Nanobody variants against a bacterial mannose-6-phosphate isomerase type II C-terminal domain-containing protein

Target sequence: MSNRRLARGPLSKVDKPWGSEELLASTDRYALKLIRVQKGSRPSLQFHRRKSESLVLLSGKLRVEMGESRDALAADEILPGECLDVPRGRVHRVSAIENSVIIEVSTPELDDVVRIEDDYGRTEK

Starting nanobody (VHH): QLQLVESGGGLVQAGGSMRLSCAASRNIDFYYVGWHRQAPGKQRELVAKINPIGTAYADSVKGRFTISRDNTKNTVYLQMNSLKVEDTAVYYCAALNRRRFKKYWGQGTQVTVSS

The two are predicted to dock like this:
């Protein structure tokens, strides 16, 4: 039997209270993640000090909150094929209206997160 | 500043058709544009949205409404066919700047469907 594997699997997977993150690629220039968010749950309200990213919704439906501070958030529903940019410092939260799959491309600062609000008790400082 | 102006609303008999227009004050190629509506006493709801890979519709309007875009006129349309009394609402055009995550709204146009 020949080896039929044409691409490698994920580098790692981390389960979260709201779903999971798979790290698909990580270099000194960028990182690529596949993110799954369970219907009715939401990751933290957060921002990044150095990391910037773009998100593409592959399937499902999201409610995204984003703005310059927790007191200045806009919100919208995001549908498959839509892409959002998250520059450094921009406060954001992603909630799943339906089970959702997201691709995230970012700069390589993978530990760079400051949680402002977390339904799961993970806020720092 | 992006400005959006809706037109084409009015009174129509059930089973009839109507086309709404949303004229933008500048190029909207890089905006995600949609139509929302709000009936009296109800929350504003998404009706139809158009993005680079296609269109999406609320279940209540699928097969009856069609969203389209004319980039040469910076205009988005909502063709509404087989109208029902429950389609009566103020219809609003909205455009999202995906890079800045800033949403712009028109002032709305009234659609009234009589039986």
């Amino acid at each position: 039997m020949s080896n039929r594997r044409l691409a490698r699997g994920p580098l790692s997977k981390v389960d979260k209270p709201w779903g999971s993150e798979e790290l698909l690629a990580s270099t000194d220039r960028y990182a690529l993640k596949l993110i799954r968010v369970q219907k009715g749950s939401r990751p933290s309200l957060q921002f990044h000090r150095r990391k910037s990213e773009s998100l593409v919704l592959l399937s499902g439906k999201l409610r995204v909150e984003m703005g310059e501070s927790r007191d200045a958030l806009a919100a919208d529903e995001i549908l498959p094929g839509e892409c959002l940019d998250v520059p450094r410092g921009r406060v954001h939260r992603v909630s799943a209206i339906e089970n959702s799959v997201i691709i995230e491309v970012s700069t390589p600062e993978l530990d760079d997160v400051v949680r402002i609000e977390d339904d799961y008790g993970r806020t720092e400082k | 500043q992006l400005q959006l102006v809706e037109s084409g609303g009015g009174l129509v008999q059930a089973g009839g058709s109507m086309r709404l227009s949303c004229a933008a004050s500048r190029n909207i190629d890089f905006y995600y544009v949609g139509w929302h509506r709000q009936a009296p006493g109800k929350q504003r709801e998404l009706v139809a949205k158009i993005n680079p890979i296609g269109t999406a519709y609320a279940d209540s309007v699928k097969g009856r409404f069609t969203i389209s875009r004319d980039n040469t006129k910076n205009t988005v349309y909502l063709q509404m066919n087989s109208l029902k009394v429950e389609d009566t609402a103020v219809y609003y055009c909205a455009a999202l700047n995906r890079r800045r995550f800033k949403k712009y709204w028109g002032q709305g146009t009234q659609v009234t469907v009589s039986s």

The site on this isomerase-domain protein consisted mainly of strands and a connecting loop, where hydrophobic residues (V64, M66, L79, L84) lay among acidic ones (D76, E82, D85). The nanobody met it with Y32 from CDR1, with K49, N51 and I53 from CDR2, and with L96, R99, F101 and K103 from CDR3. Numbering is sequential along each chain and follows no antibody scheme. Nothing was assayed: all structures and effects on binding were computed.

1. Following L96F in CDR3, the target was predicted to be bound far more weakly than by the starting design. Leucine had rested against target D76, and the variant could not be placed with confidence. The larger ring may have been hard to accommodate in this background.

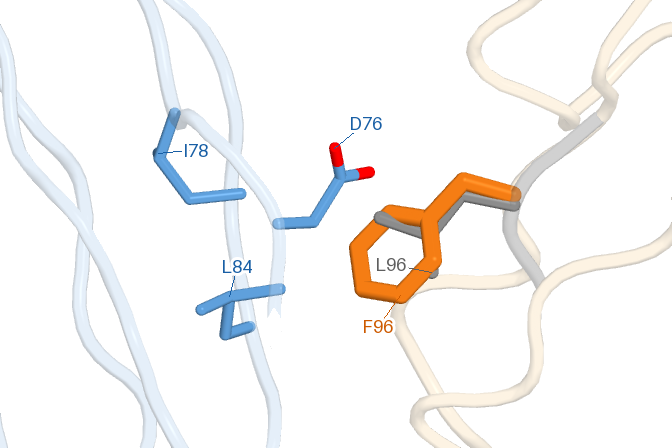
L96F laid onto the earlier pose, with the old side chain gray, the new one orange and target D76, I78 and L84 blue. Here and below, any dashes link polar atoms that lie close in one sampled model; a bond that most other predictions lack is treated as absent in the text.

2. Versus the starting design, K49W in CDR2 with K103Y in CDR3 was predicted to bind far worse. K49 had formed a salt bridge with target E82, touched L79 and hydrogen-bonded to the E77 backbone, while K103 had paired with target D76. No reliable pose emerged. Removing two positive charges from an acidic site was a plausible cause, though their shares could not be separated.

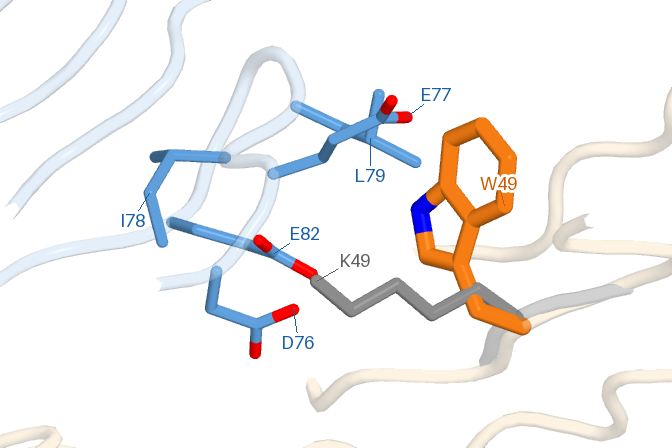
K49W laid onto the earlier pose, beside target E77, L79 and E82.

3. Predicted binding with I28L in CDR1 and R100T in CDR3 improved, and this variant became the current lead. Position 28 made no lasting contact before or after, and position 100 only grazed target R90 in both. Nearby, binder R98 gained a salt bridge with target D85 and a hydrogen bond to the C83 backbone. The benefit may therefore have been indirect, and neither mutation could be credited alone.

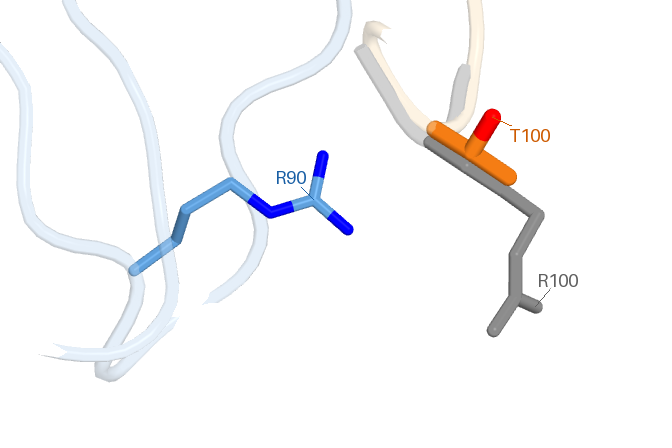
R100T beside target R90.

4. With F30S in CDR1 and K103Y, the nanobody ranked far below the current lead in predicted binding. F30 had no persistent target contact, whereas K103 had formed a salt bridge with target D76. No dependable complex was obtained. The recurrence of K103Y cast suspicion on the lost charge pair, but F30 might also have supported the shape of its loop.

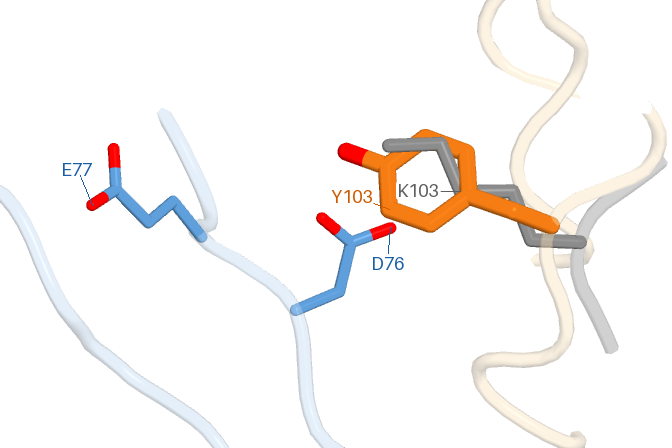
K103Y laid onto the earlier pose, beside target D76 and E77.

5. Following N51V in CDR2 and F101R in CDR3, the target was expected to be held far more weakly than by the current lead. N51 had leaned on target E82, and F101 had covered target V64, M66, A74, A75, D76 and L84. The variant had no convincing pose. A charged arginine probably suited that largely nonpolar patch poorly, although N51V may have contributed.

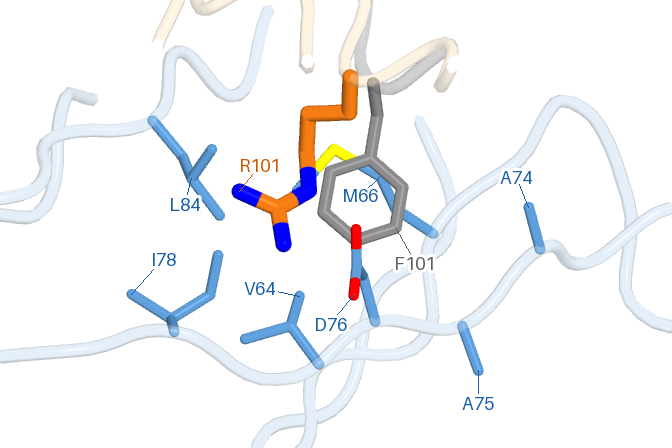
F101R laid onto the earlier pose, among target residues including V64, M66 and L84.

6. Versus the current lead, A56Y in CDR2 was predicted to bind better, and it was carried forward. Alanine had scarcely reached target L79, whereas tyrosine packed against it. Fuller contact with this loop leucine was the likely benefit.

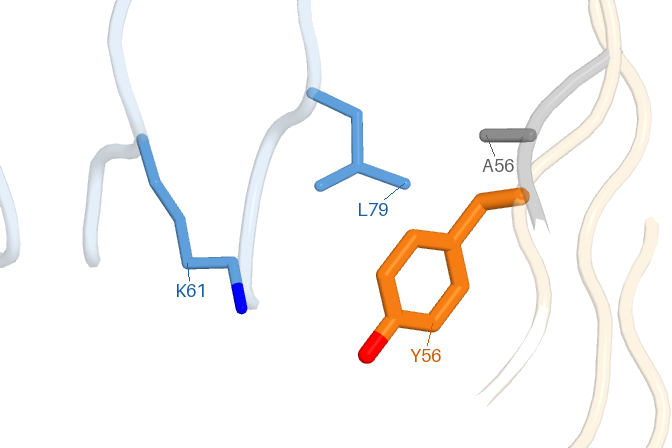
A56Y beside target K61 and L79.

7. Modelled binding with K49I worsened greatly. Lysine had combined packing on target L79 and E82 with a salt bridge to E82 and a hydrogen bond to the E77 backbone. The isoleucine variant could not be positioned reliably, suggesting that nonpolar bulk was no substitute for a long chain with a charged tip.

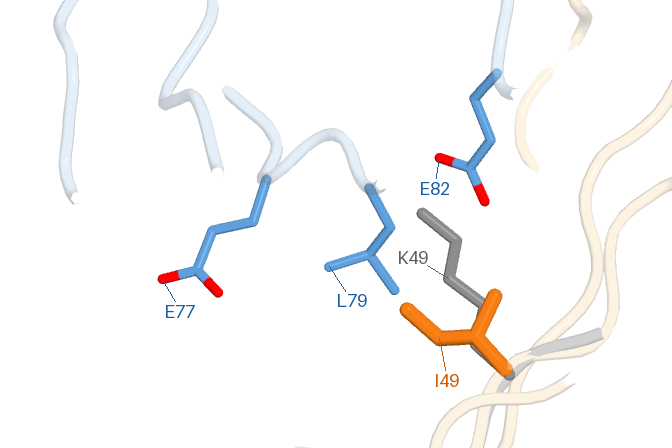
K49I laid onto the earlier pose, beside target E77, L79 and E82.

8. With R98K in CDR3, the nanobody fell far below the current lead in predicted binding. Arginine had packed on target C83, hydrogen-bonded to its backbone, and held D85 through both a salt bridge and a main-chain hydrogen bond. Lysine merely brushed C83, L84 and D85. Since the charge was conserved, the reach and hydrogen-bonding geometry of the guanidinium group probably mattered.

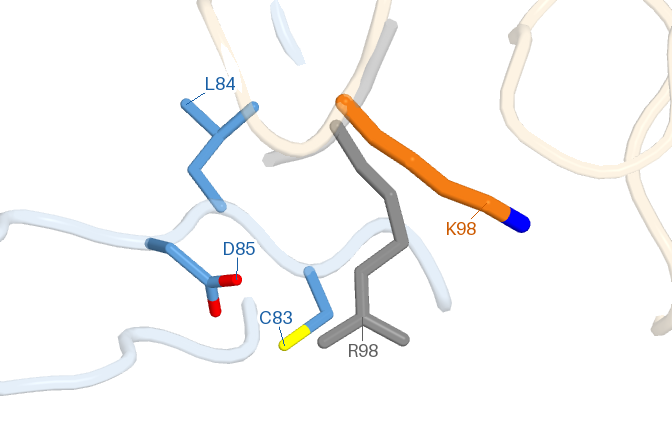
R98K beside target C83, L84 and D85.

9. Following Y32F in CDR1 and T100L in CDR3, computed binding was far weaker than that of the current lead. Y32 had packed on target E82 and hydrogen-bonded to the C83 backbone. Phenylalanine, lacking the hydroxyl, lay against I78, E82 and L84 without that bond, while position 100 still only skimmed target R90. Binder Y56 gained a hydrogen bond to target K61, but binder R98 lost its packing on C83 and both links to D85. Either mutation could have caused this disturbance.

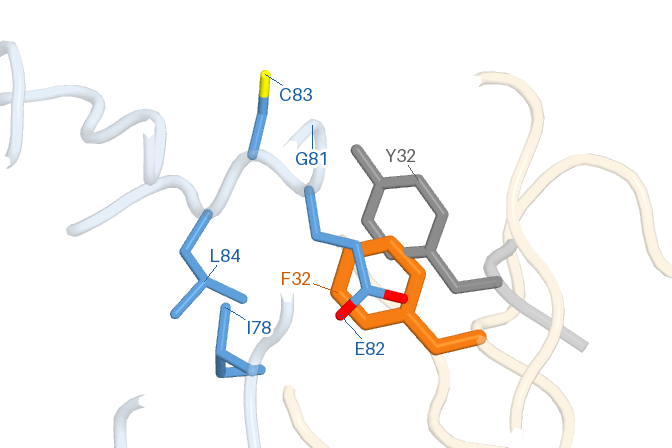
Y32F among target residues including I78, E82, C83 and L84.

10. Versus the current lead, R98T was predicted to bind far worse. Threonine kept only the main-chain bond to target D85, presumably being too short to replace arginine's other contacts. Binder N51 also lost its contacts with target P80 and E82, and binder F101 its packing on D76. A new hydrogen bond from binder Y56 to target K61 did not compensate.

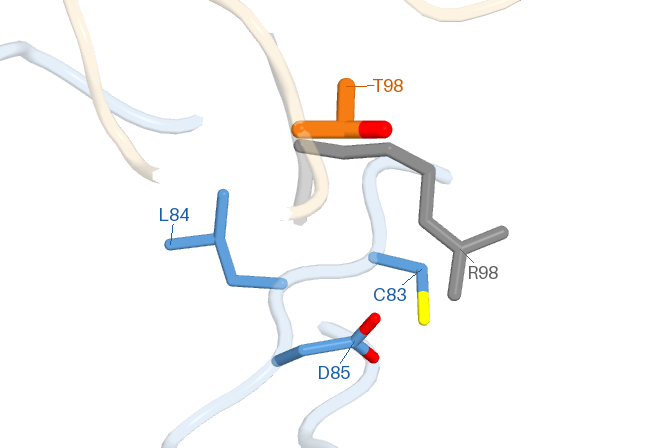
R98T beside target C83, L84 and D85.

11. Predicted binding with R98N worsened, though less severely. Asparagine likewise preserved the main-chain bond to target D85 while giving up the salt bridge and the C83 contacts. Its small neutral amide apparently could not stand in for the guanidinium group.

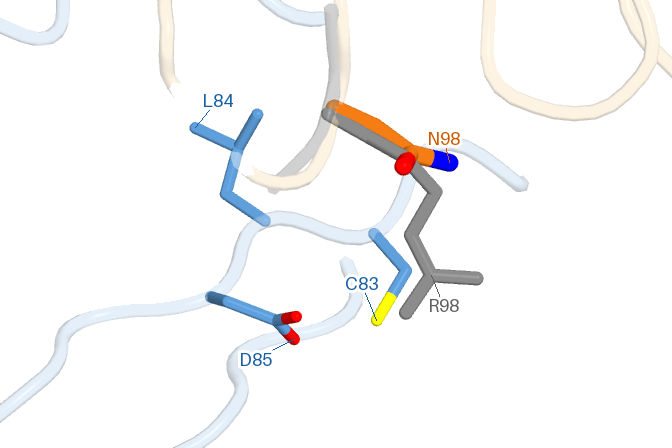
R98N beside target C83, L84 and D85.

12. With R98E, the nanobody ranked below the current lead in modelled binding. Glutamate made only glancing contact with target C83, L84 and D85. Elsewhere, binder K49, Y56 and K103 gained polar links to target D76, K61 and A75, respectively, while binder R99 lost its hydrogen bond to R90 and binder F101 its packing on D76. Reversing the charge cost less than conserving it with lysine, so charge alone could not explain this position.

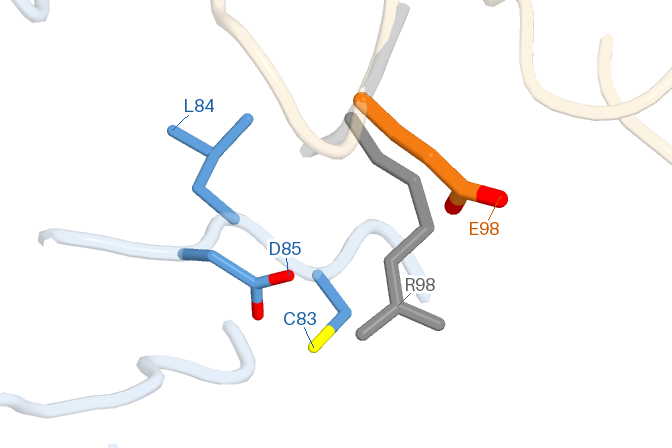
R98E beside target C83, L84 and D85.

13. Following Y56N, the target was predicted to be bound more tightly, and this variant became the current lead. Asparagine packed on target L79 as tyrosine had, so that contact needed no ring. Binder R98 gained packing on target L84, and binder R99 a salt bridge with D85. Against this, binder K49 and R98 lost their hydrogen bonds to the E77 and C83 backbones, and binder N51 its packing on E82. This mixed exchange did not clearly explain the gain.

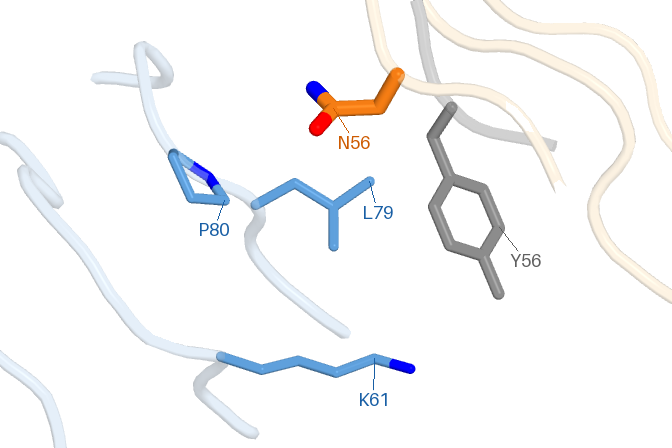
Y56N beside target K61, L79 and P80.

14. Versus the current lead, L96V was expected to bind far worse. Leucine had only lightly touched target D76, I78 and L84, yet valine left no trustworthy pose. Such slight contacts did not account for the loss; the shorter, β-branched residue may have altered the shape of CDR3.

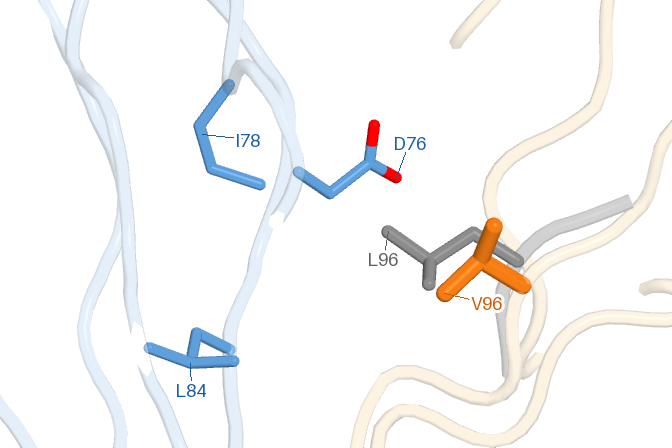
L96V laid onto the earlier pose, beside target D76, I78 and L84.

15. Computed binding with N56I worsened sharply. Asparagine had lain against target L79, and no reliable complex was found with isoleucine. Because alanine, tyrosine and asparagine had all been accommodated, β-branching seemed a likelier cause than size.

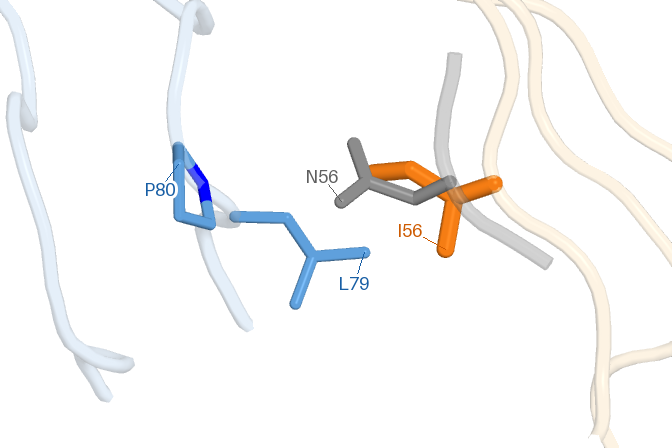
N56I laid onto the earlier pose, beside target L79 and P80.

16. With L96F, the nanobody ranked about level with the current lead in predicted binding, and leucine was retained. The ring packed on target D76, I78 and L84, which leucine had only grazed. Binder N56 gained a hydrogen bond to the target P80 backbone, but binder R98 lost its packing on L84 and binder R99 its bond to R90, perhaps cancelling the gains. The contrast with the first variant suggested that tolerance of this ring depended on the surrounding sequence.

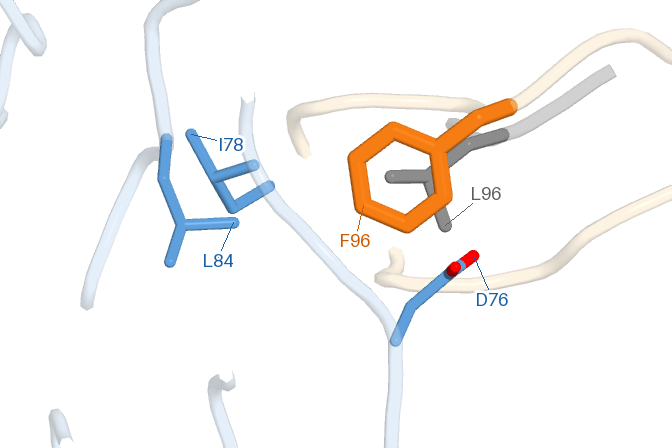
L96F beside target D76, I78 and L84.

The best design overall was variant 13, which differed from the start by I28L, A56N and R100T. It was predicted to bind far better than the start, and its interface was modelled with moderate confidence.

Final sequence: QLQLVESGGGLVQAGGSMRLSCAASRNLDFYYVGWHRQAPGKQRELVAKINPIGTNYADSVKGRFTISRDNTKNTVYLQMNSLKVEDTAVYYCAALNRRTFKKYWGQGTQVTVSS

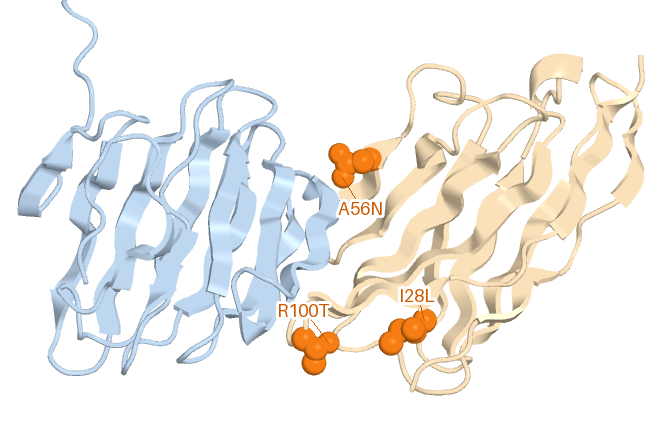
The whole final complex, with the target pale blue, the nanobody pale orange and the side chains changed by I28L, A56N and R100T as orange spheres.

The predictions favored a binder that covered the target's nonpolar patch and met the surrounding acids with basic side chains. Binder F101 supplied the ring over target V64, M66 and L84, while binder K49 paired with E82, K103 with D76, and R98 and R99 with D85. At position 98, arginine outranked every replacement tried. Binder Y32 and N51 added hydrogen bonds to the target backbone at C83 and P80, and asparagine was the preferred residue at binder position 56, against target L79. Binder L28 and T100 were favored as a pair, and position 96 accepted leucine or, in the final background, phenylalanine.

The predictions argued against replacing binder R98, even with lysine, and against the β-branched residues tried at 49, 56 and 96. They also disfavored a charge in place of F101, loss of the K103 charge and removal of the Y32 hydroxyl, although that evidence came only from paired mutations.